The surface that this nanobody covered on Clostridia guanylate kinase ran from a proline-rich loop with acidic neighbours, across an exposed strand, to a helical patch bearing aliphatic side chains. All structures and binding outcomes described here were predictions, with no laboratory measurement behind them.

Target sequence: MKGEKYLFVVSGPSGTGKDTVVASLLKKHPEIQHTVSATTRTPREGEKDGINYHFMTVADFEDHLAHDQIVEHTKYCENYYGTLRSEIEGRMALGIPVILVIEVEGAGNIKKMYPGATTIFVLPPDMEELERRLRNRGTENEETIQRRLKRAETEIANSVNYDEHVVNVEVDSCAESIYSIIQFKLKHGAAE

Starting nanobody: DVQLVESGGGLVQAGGSLRLSCAASGFTSTSYYDYWGRQAPGKGREWVSGINAKSGSTAYASSVKGRFTISRDNAKNTLYLQMNNLKPEDTALYYCARLVREGSIATPYWGQGTQVTVSS

Predicted starting complex, target first:
């Protein structure tokens, strides 16, 4: 599909700072947009529909899901969170670079839906740094830390097939690496 | 020029063993993670095993855990996969890959693969 070159999927293990990196990218390069998630939770004070989230009822969310209008979703604290198909395809149709930040399983599903999308995996500097961050929180026993590290190793092991890999040594430089990837793909990805 | 070359594949009967090797050459940057993957006919690529280049920690796909062992010989710059108790469903093209960190990016490099065929 022609517009798929505008879709960029950012994933990586929890704790690598992928959300912080994307926030830096969007601040510096406002021509790039992120999706606005749909949720069934009640708006908090100050939140606005269509800006913070697309707020909807559980019935509405389940209806969108049944009609293939949710490209990925999860449940957290008894509420649904998901990405509307229109958030992605609307921006693709307008030629607006769009970033979807998603967990590794969901990124694979998005790549199947949109084969022309670019997948970008955010790596920690090394596993020792990730381990140090987990231990510095000081709230988890050795067994839990080892489970988290094993999960991250599995996710990294499955990342070799991603189109691009960046290492989050420092947030702003990592964001600029992603920006360079985006610019390259937009320049060279048309009509493949 | 960086290169990964697999060897040690072949035809083996079910229950048998093979040891695959992946010789690396030309790399000037530190490996981040080394992998074995496989691709069966008509199927997508499947991750099999990986080893963290720095810590030596290993991970395995559930389909091979307890039967396959990944290891690395740093002096020879060679990655190994010991495959025991082979089954017909292990039949695939086996390839190694290396994810190499270069500053704030990491680049995957791939071998060409070696064929493993397990007969019943």
């Amino acid at each position: 599909m022609k517009g798929e070159k505008y879709l960029f999927v950012v994933s990586g293990p929890s704790g690598t700072g992928k959300d912080t990196v994307v926030a830096s990218l969007l601040k510096k390069h406002p021509e790039i947009q992120h999706t606005v998630s749909a949720t069934t939770r009640t708006p908090r004070e100050g939140e606005k529909d269509g800006i913070n989230y697309h707020f909807m009822t559980v019935a509405d969310f389940e209806d969108h899901l049944a009609h293939d209008q949710i490209v990925e979703h999860t449940k957290y604290c008894e509420n649904y969170y998901g990405t509307l198909r229109s958030e992605i395809e609307g921006r693709m149709a307008l030629g607006i670079p769009v970033i979807l930040v998603i967990e590794v399983e969901g990124a694979g599903n998005i790549k199947k839906m949109y084969p022309g999308a670019t997948t970008i995996f955010v790596l920690p500097p090394d596993m020792e740094e990730l381990e140090r961050r987990l231990r510095n929180r000081g709230t988890e026993n050795e067994e839990t830390i080892q489970r988290r590290l094993k999960r991250a190793e599995t996710e990294i092991a499955n990342s070799v097939n991603y189109d691009e890999h960046v290492v989050n040594v420092e947030v702003d430089s990592c964001a600029e690496s992603i920006y360079s990837i985006i610019q390259f793909k937009l320049k060279h990805g048309a009509a493949e | 020029d960086v290169q990964l070359v697999e060897s040690g594949g072949g035809l083996v009967q079910a229950g048998g063993s093979l040891r695959l090797s992946c010789a690396a050459s030309g790399f000037t940057s530190t490996s981040y993670y080394d992998y074995w993957g496989r691709q069966a006919p008509g199927k997508g690529r499947e991750w099999v095993s990986g080893i963290n280049a720095k810590s030596g920690s290993t991970a395995y796909a559930s389909s091979v855990k307890g039967r396959f062992t990944i290891s690395r010989d740093n002096a020879k710059n060679t990655l190994y996969l010991q495959m025991n108790n082979l089954k017909p469903e292990d039949t695939a093209l086996y390839y190694c890959a290396r994810l190499v960190r270069e500053g704030s990016i990491a680049t995957p490099y791939w071998g060409q693969g070696t064929q493993v065929t397990v007969s019943s």

Residues are numbered sequentially along each chain, not by an antibody scheme. Each trial made substitutions in the current lead, the best nanobody so far, which at first was the starting design.

Trial 1 combined Y35V, G103Y, A106V and P108Y. In CDR1, Tyr35 had hydrogen-bonded to the backbone of target Ile156 and rested against target Ala157 and Val160. In CDR3, Gly103 had grazed target Val167, while Ala106 and Pro108 had met target His165 through a backbone hydrogen bond and packing, respectively. By prediction, this variant should bind the target far less tightly than the current lead. It could not be placed reliably on the target, so no single substitution could be blamed.

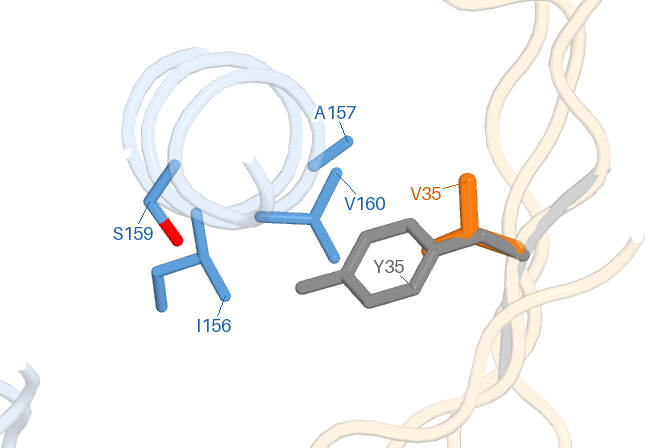
Y35V is overlaid on the earlier pose, with the old side chain gray, the new one orange, and target Ile156, Ala157, Ser159 and Val160 blue. The close-ups each come from a single predicted structure, whose polar contacts are dashed; a bond that most other predictions lack is treated as absent in the text.

Trial 2 made Y32W, K54D, S57R and R101K. Tyr32 had lain against target Leu123 and Ile156 and hydrogen-bonded to the target's Pro124 backbone. In CDR2, Lys54 had formed salt bridges with target Asp126 and Glu128, and Ser57 had brushed target Glu153. Arg101 had touched target Pro125 and Val167, hydrogen-bonding to the proline's backbone. Scoring the set suggested poorer predicted binding. No dependable pose emerged, but an aspartate facing two target carboxylates was a plausible liability.

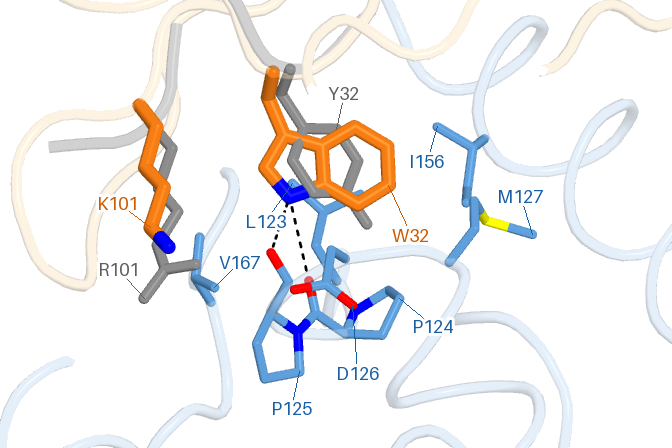
Y32W and R101K are shown with target Leu123, Pro124, Pro125, Ile156 and Val167.

Trial 3 brought together A53G, S55D, R101L and A106G. Ala53 and Ser55 had made no lasting contact, whereas Arg101 and Ala106 had hydrogen-bonded to the target's loop and strand, respectively. Predicted binding trailed that of the current lead by a wide margin. The variant's placement was uncertain, leaving no contacts to explain the loss.

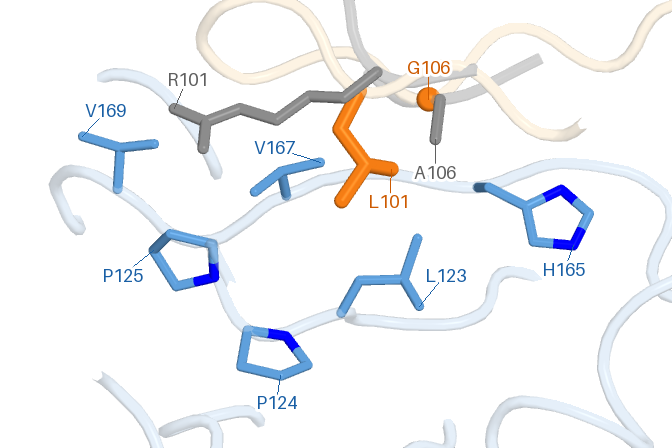
R101L and A106G appear beside target Pro125, His165 and Val167.

Trial 4 tested T30S, R101I, S104T and I105L. Thr30 had lacked a steady partner, Arg101 had reached target Pro125 and Val167, and Ile105 had skimmed the target strand. Ser104 had paired backbones with target Val167 and hydrogen-bonded to target Ser177. The variant was expected to bind far less tightly than the current lead. It had no trustworthy pose, although two new beta-branched residues might have restricted the shape of CDR3.

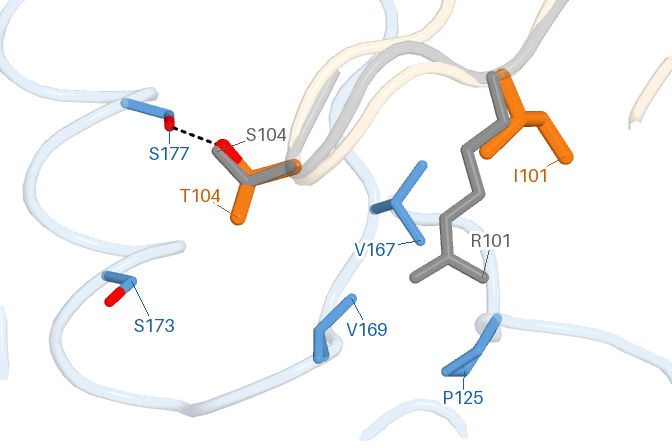
S104T and R101I are drawn with target Pro125, Val167 and Ser177.

Trial 5 made A106G alone, at a residue whose backbone had hydrogen-bonded to that of target His165. Scoring A106G suggested essentially unchanged predicted binding, and the current lead stayed. Gly106 kept the bond, which needs no side chain, so the methyl group appeared dispensable. A106G by itself therefore did not account for trial 3.

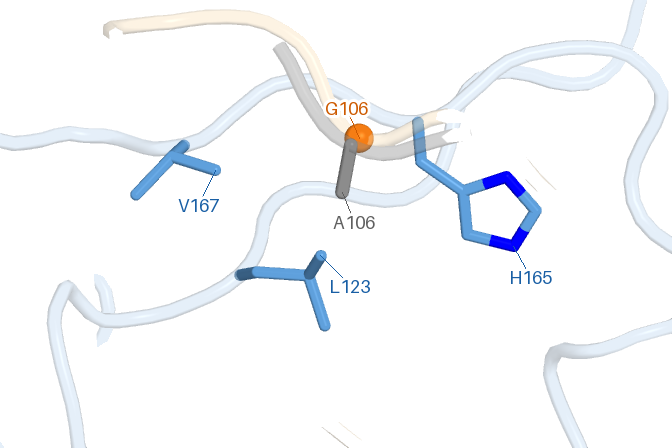
A106G is shown near target Leu123, His165 and Val167.

Trial 6 combined Y35F, K54D, A97V and L99V. Tyr35 had engaged the target's helical patch and Lys54 its acidic pair. Ala97 had just reached target Val160, and Leu99 had leaned on target His165. Computed binding fell far behind that of the current lead. Without a reliable pose the cause stayed open, though the charge reversal shared with trial 2 was again a suspect.

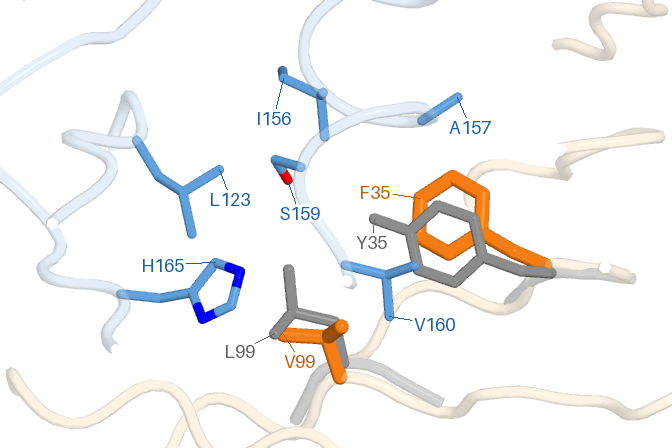
Y35F and L99V are overlaid on the earlier pose near target Ile156, Ala157, Val160 and His165.

Trial 7 introduced Y32S, N52S, I105V and P108L. Tyr32 had contacted target Leu123, Pro124 and Ile156, and Pro108 target His165. Asn52 had only brushed target Met127 and Glu153, as Ile105 had the target strand. According to the prediction, this variant should bind much less tightly than the current lead. Its contacts were unresolved, but serine was probably too small to replace the tyrosine's packing.

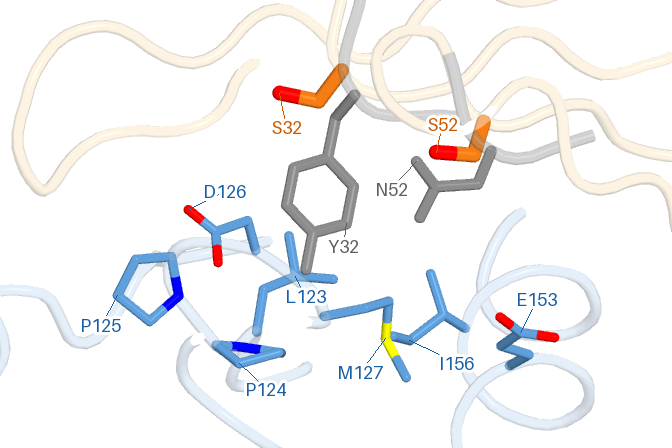
Y32S and N52S appear with target Leu123, Pro124, Met127, Glu153 and Ile156.

Trial 8 made Y33D, replacing a CDR1 ring that had covered target Ile156 and Ala157. Scoring Y33D pointed to poorer predicted binding. No pose was convincing, but aspartate would likely have given up that nonpolar packing while bringing a negative charge near target Glu153.

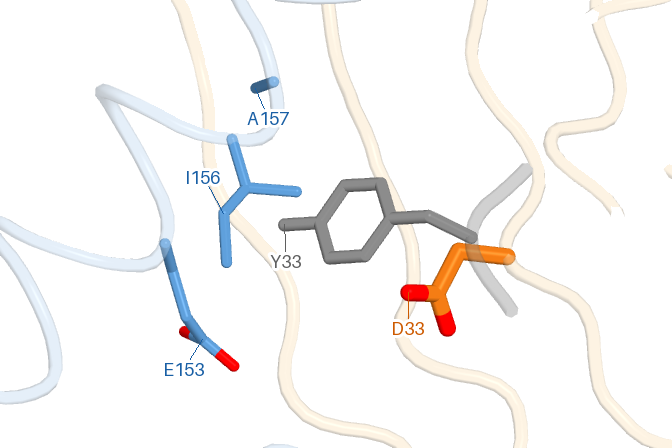
Y33D is overlaid on the earlier pose beside target Glu153, Ile156 and Ala157.

Trial 9 tested Y35F, L99I, G103D and I105L. Tyr35 had bonded to the target's Ile156 backbone, Leu99 had rested on target His165, and Gly103 and Ile105 had lightly touched the target strand. Modelled binding lagged far behind that of the current lead. The complex was too uncertain to show why, even though three of the four substitutions were chemically conservative.

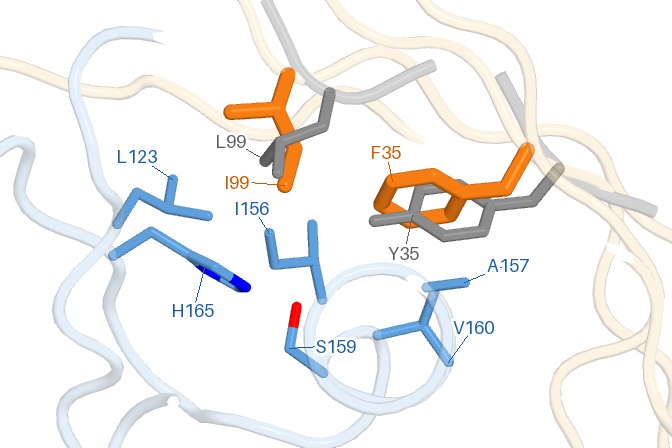
Y35F and L99I are drawn with target Leu123, Ile156, Val160 and His165.

Trial 10 made P108L alone, where the proline had sat against target His165. The P108L variant was predicted to bind more tightly than the current lead, and it took over that role. Leu108 packed against target Val160. Elsewhere, Tyr35 gained a hydrogen bond to target Ser159, Ile105 settled against target Ser177 and Ala106 against target His165, while Ser104 lost its bond to target Ser177. The longer nonpolar side chain probably reached the helical patch better than proline could. The same substitution had been part of trial 7, showing how a group can hide a useful member.

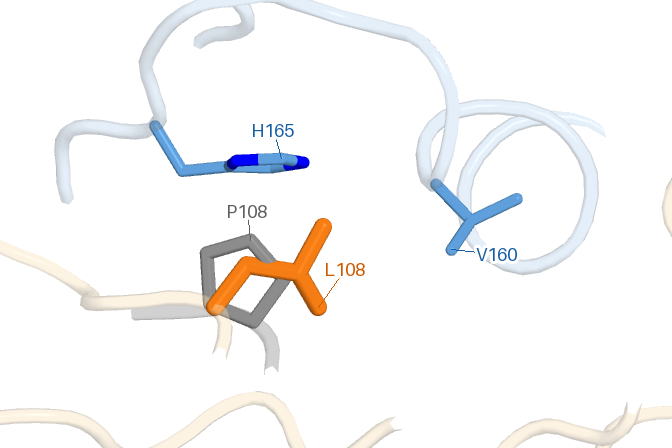
P108L is shown with target Val160 and His165.

Trial 11 added S29F to this new lead, at a CDR1 position without a stable target contact. Scoring S29F suggested weaker predicted binding. Phe29 found no steady partner either, so the contacts did not explain the decline.

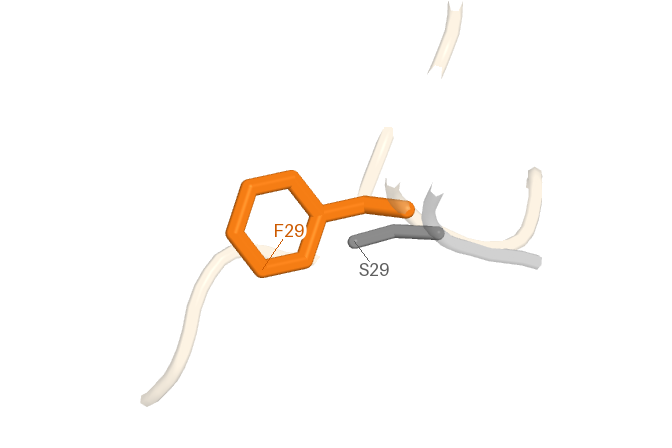
S29F is shown with no target residue close enough to draw.

Trial 12 made G103A, where the glycine had grazed target Val167 and Val169. Predicted binding by the G103A variant trailed that of the current lead. Ala103 kept the same faint contacts. One possibility was that CDR3 benefited from the backbone freedom of glycine, consistent with the losing groups that placed tyrosine or aspartate here.

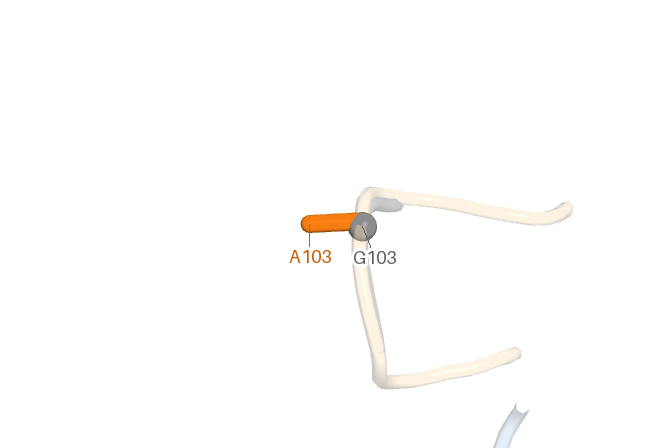
G103A appears without target residues, none being near enough to draw.

Trial 13 combined Y32R, Y33N, Y35F and A97L. In the current lead, Tyr32 had contacted target Leu123, Pro124 and Pro125. Tyr33 and Tyr35 had covered the helical patch, hydrogen-bonding to target Glu153 and to target Ile156 and Ser159, respectively, and Ala97 had skimmed target Val160. The variant was expected to bind far less tightly. No credible pose remained, and removing two interface rings at once may have contributed.

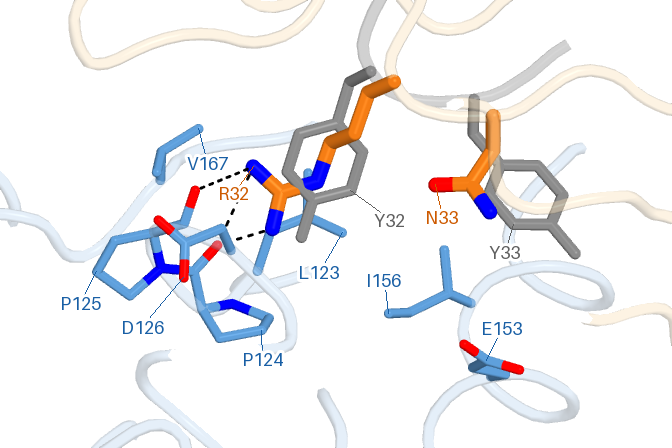
Y32R and Y33N are drawn with target Leu123, Pro124, Pro125, Glu153 and Ile156.

Trial 14 made Y33A, L99Y, I105L and A106L. Tyr33 had met target Glu153, Ile156 and Ala157, and Leu99 target Leu123 and His165. Ile105 had lain against target Ser177 and Ile181, and Ala106 had both touched and hydrogen-bonded to target His165. Scoring these substitutions suggested much poorer predicted binding. The new contacts could not be established, though lost ring packing and crowding along the target strand were both plausible.

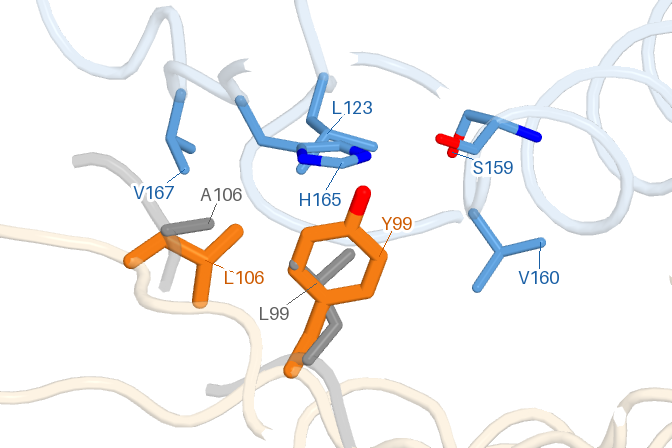
A106L and L99Y are overlaid on the earlier pose near target Leu123, Val160, His165 and Val167.

Trial 15 brought together T30D, Y35V, R101L and A106G. Thr30 had made no lasting contact. Tyr35 had hydrogen-bonded to target Ile156 and Ser159 and covered target Ala157 and Val160, Arg101 had engaged target Pro125 and Val167, and Ala106 target His165. Computed binding surpassed that of the current lead, and all four substitutions were carried forward.

Val35 kept the packing on target Ala157 and Val160, and Leu101 that on target Val167, both without the former hydrogen bonds. Gly106 retained its backbone bond, and Asp30 had no steady partner. Framework Trp47 gained contact with target Thr154, and Ser57 a hydrogen bond to target Glu153. Smaller side chains may have let the nanobody settle differently, but none could be credited alone. Y35V and R101L had also appeared in losing groups, so their effect may have depended on the surrounding sequence.

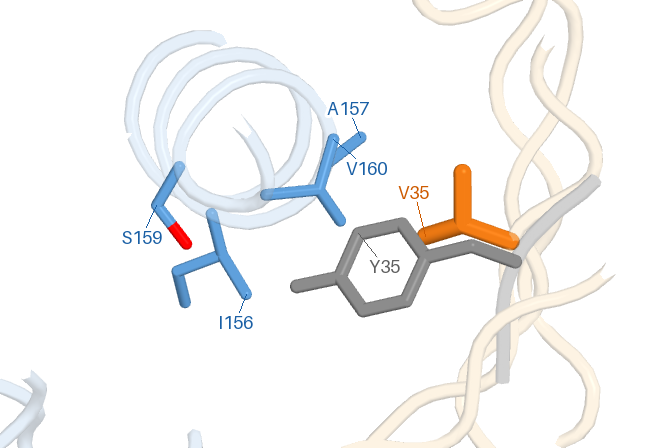
Y35V is shown against target Ile156, Ala157, Ser159 and Val160.

Trial 16 made N52R, where the asparagine had lightly touched target Met127 and Glu153. By prediction, the N52R variant should bind less tightly than the current lead. Arg52 packed against both residues and formed a salt bridge with target Glu153, but Lys54 lost its bridges to target Asp126 and Glu128. The new ion pair apparently did not repay that loss.

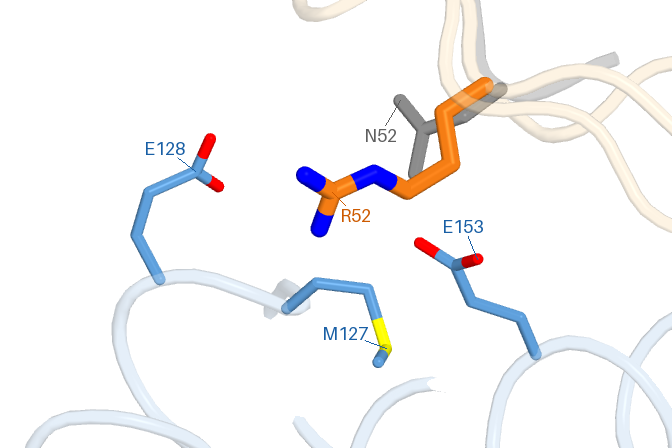
N52R appears with target Met127, Glu128 and Glu153.

Trial 17 tested L108F, where the leucine had by then come to rest on target Val160 and His165. Scoring L108F suggested about the same predicted binding, so leucine stayed. Phe108 kept both partners, and Tyr32 gained packing on target Asp126 and Ile156, while Val35 lost contact with target Val160. The larger ring seemed to redistribute packing without a net benefit.

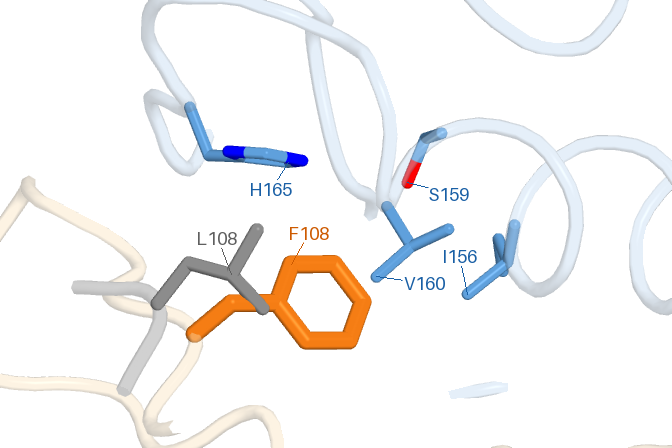
L108F is drawn with target Ile156, Ser159, Val160 and His165.

The best design overall came from trial 15 and carried T30D, Y35V, R101L, A106G and P108L. It had a confidently modelled interface and was predicted to bind far better than the starting nanobody.

Final nanobody: DVQLVESGGGLVQAGGSLRLSCAASGFTSDSYYDVWGRQAPGKGREWVSGINAKSGSTAYASSVKGRFTISRDNAKNTLYLQMNNLKPEDTALYYCARLVLEGSIGTLYWGQGTQVTVSS

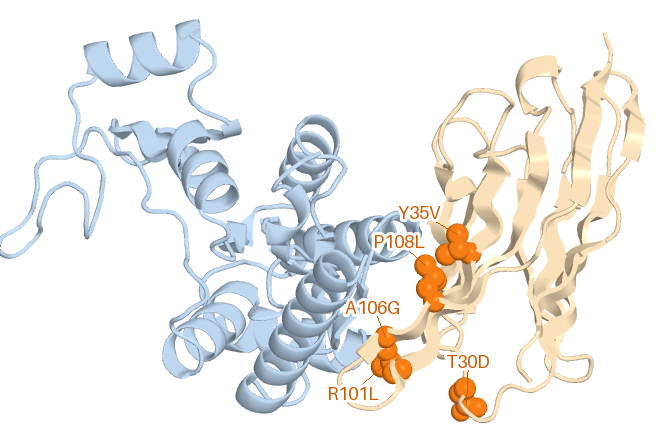
The whole final complex is shown with the target pale blue, the nanobody pale orange and the side chains that differ from the start as orange spheres.

Taken together, the predictions favored nonpolar cover for the target's Ile156, Ala157 and Val160, supplied by the binder's Tyr33, Val35, Trp47, Leu108 and Trp110. Leucine at binder position 108 was the only gain isolated on its own, and phenylalanine served about equally. Along the target's His165 to Val167 strand, the preferred design used backbone hydrogen bonds from Ser104 and a small residue at position 106, flanked by Leu99 and Leu101. Around the target loop, it kept the ring of Tyr32 and the positive charge of Lys54, facing target Asp126 and Glu128.

In the binder, the predictions argued against aspartate at position 33, phenylalanine at 29, replacing Gly103, and an arginine at 52 that cost Lys54 its salt bridges. Less certainly, since these were tried only in groups, they also disfavored replacing Tyr32, reversing the charge at 54 and adding bulk at 106.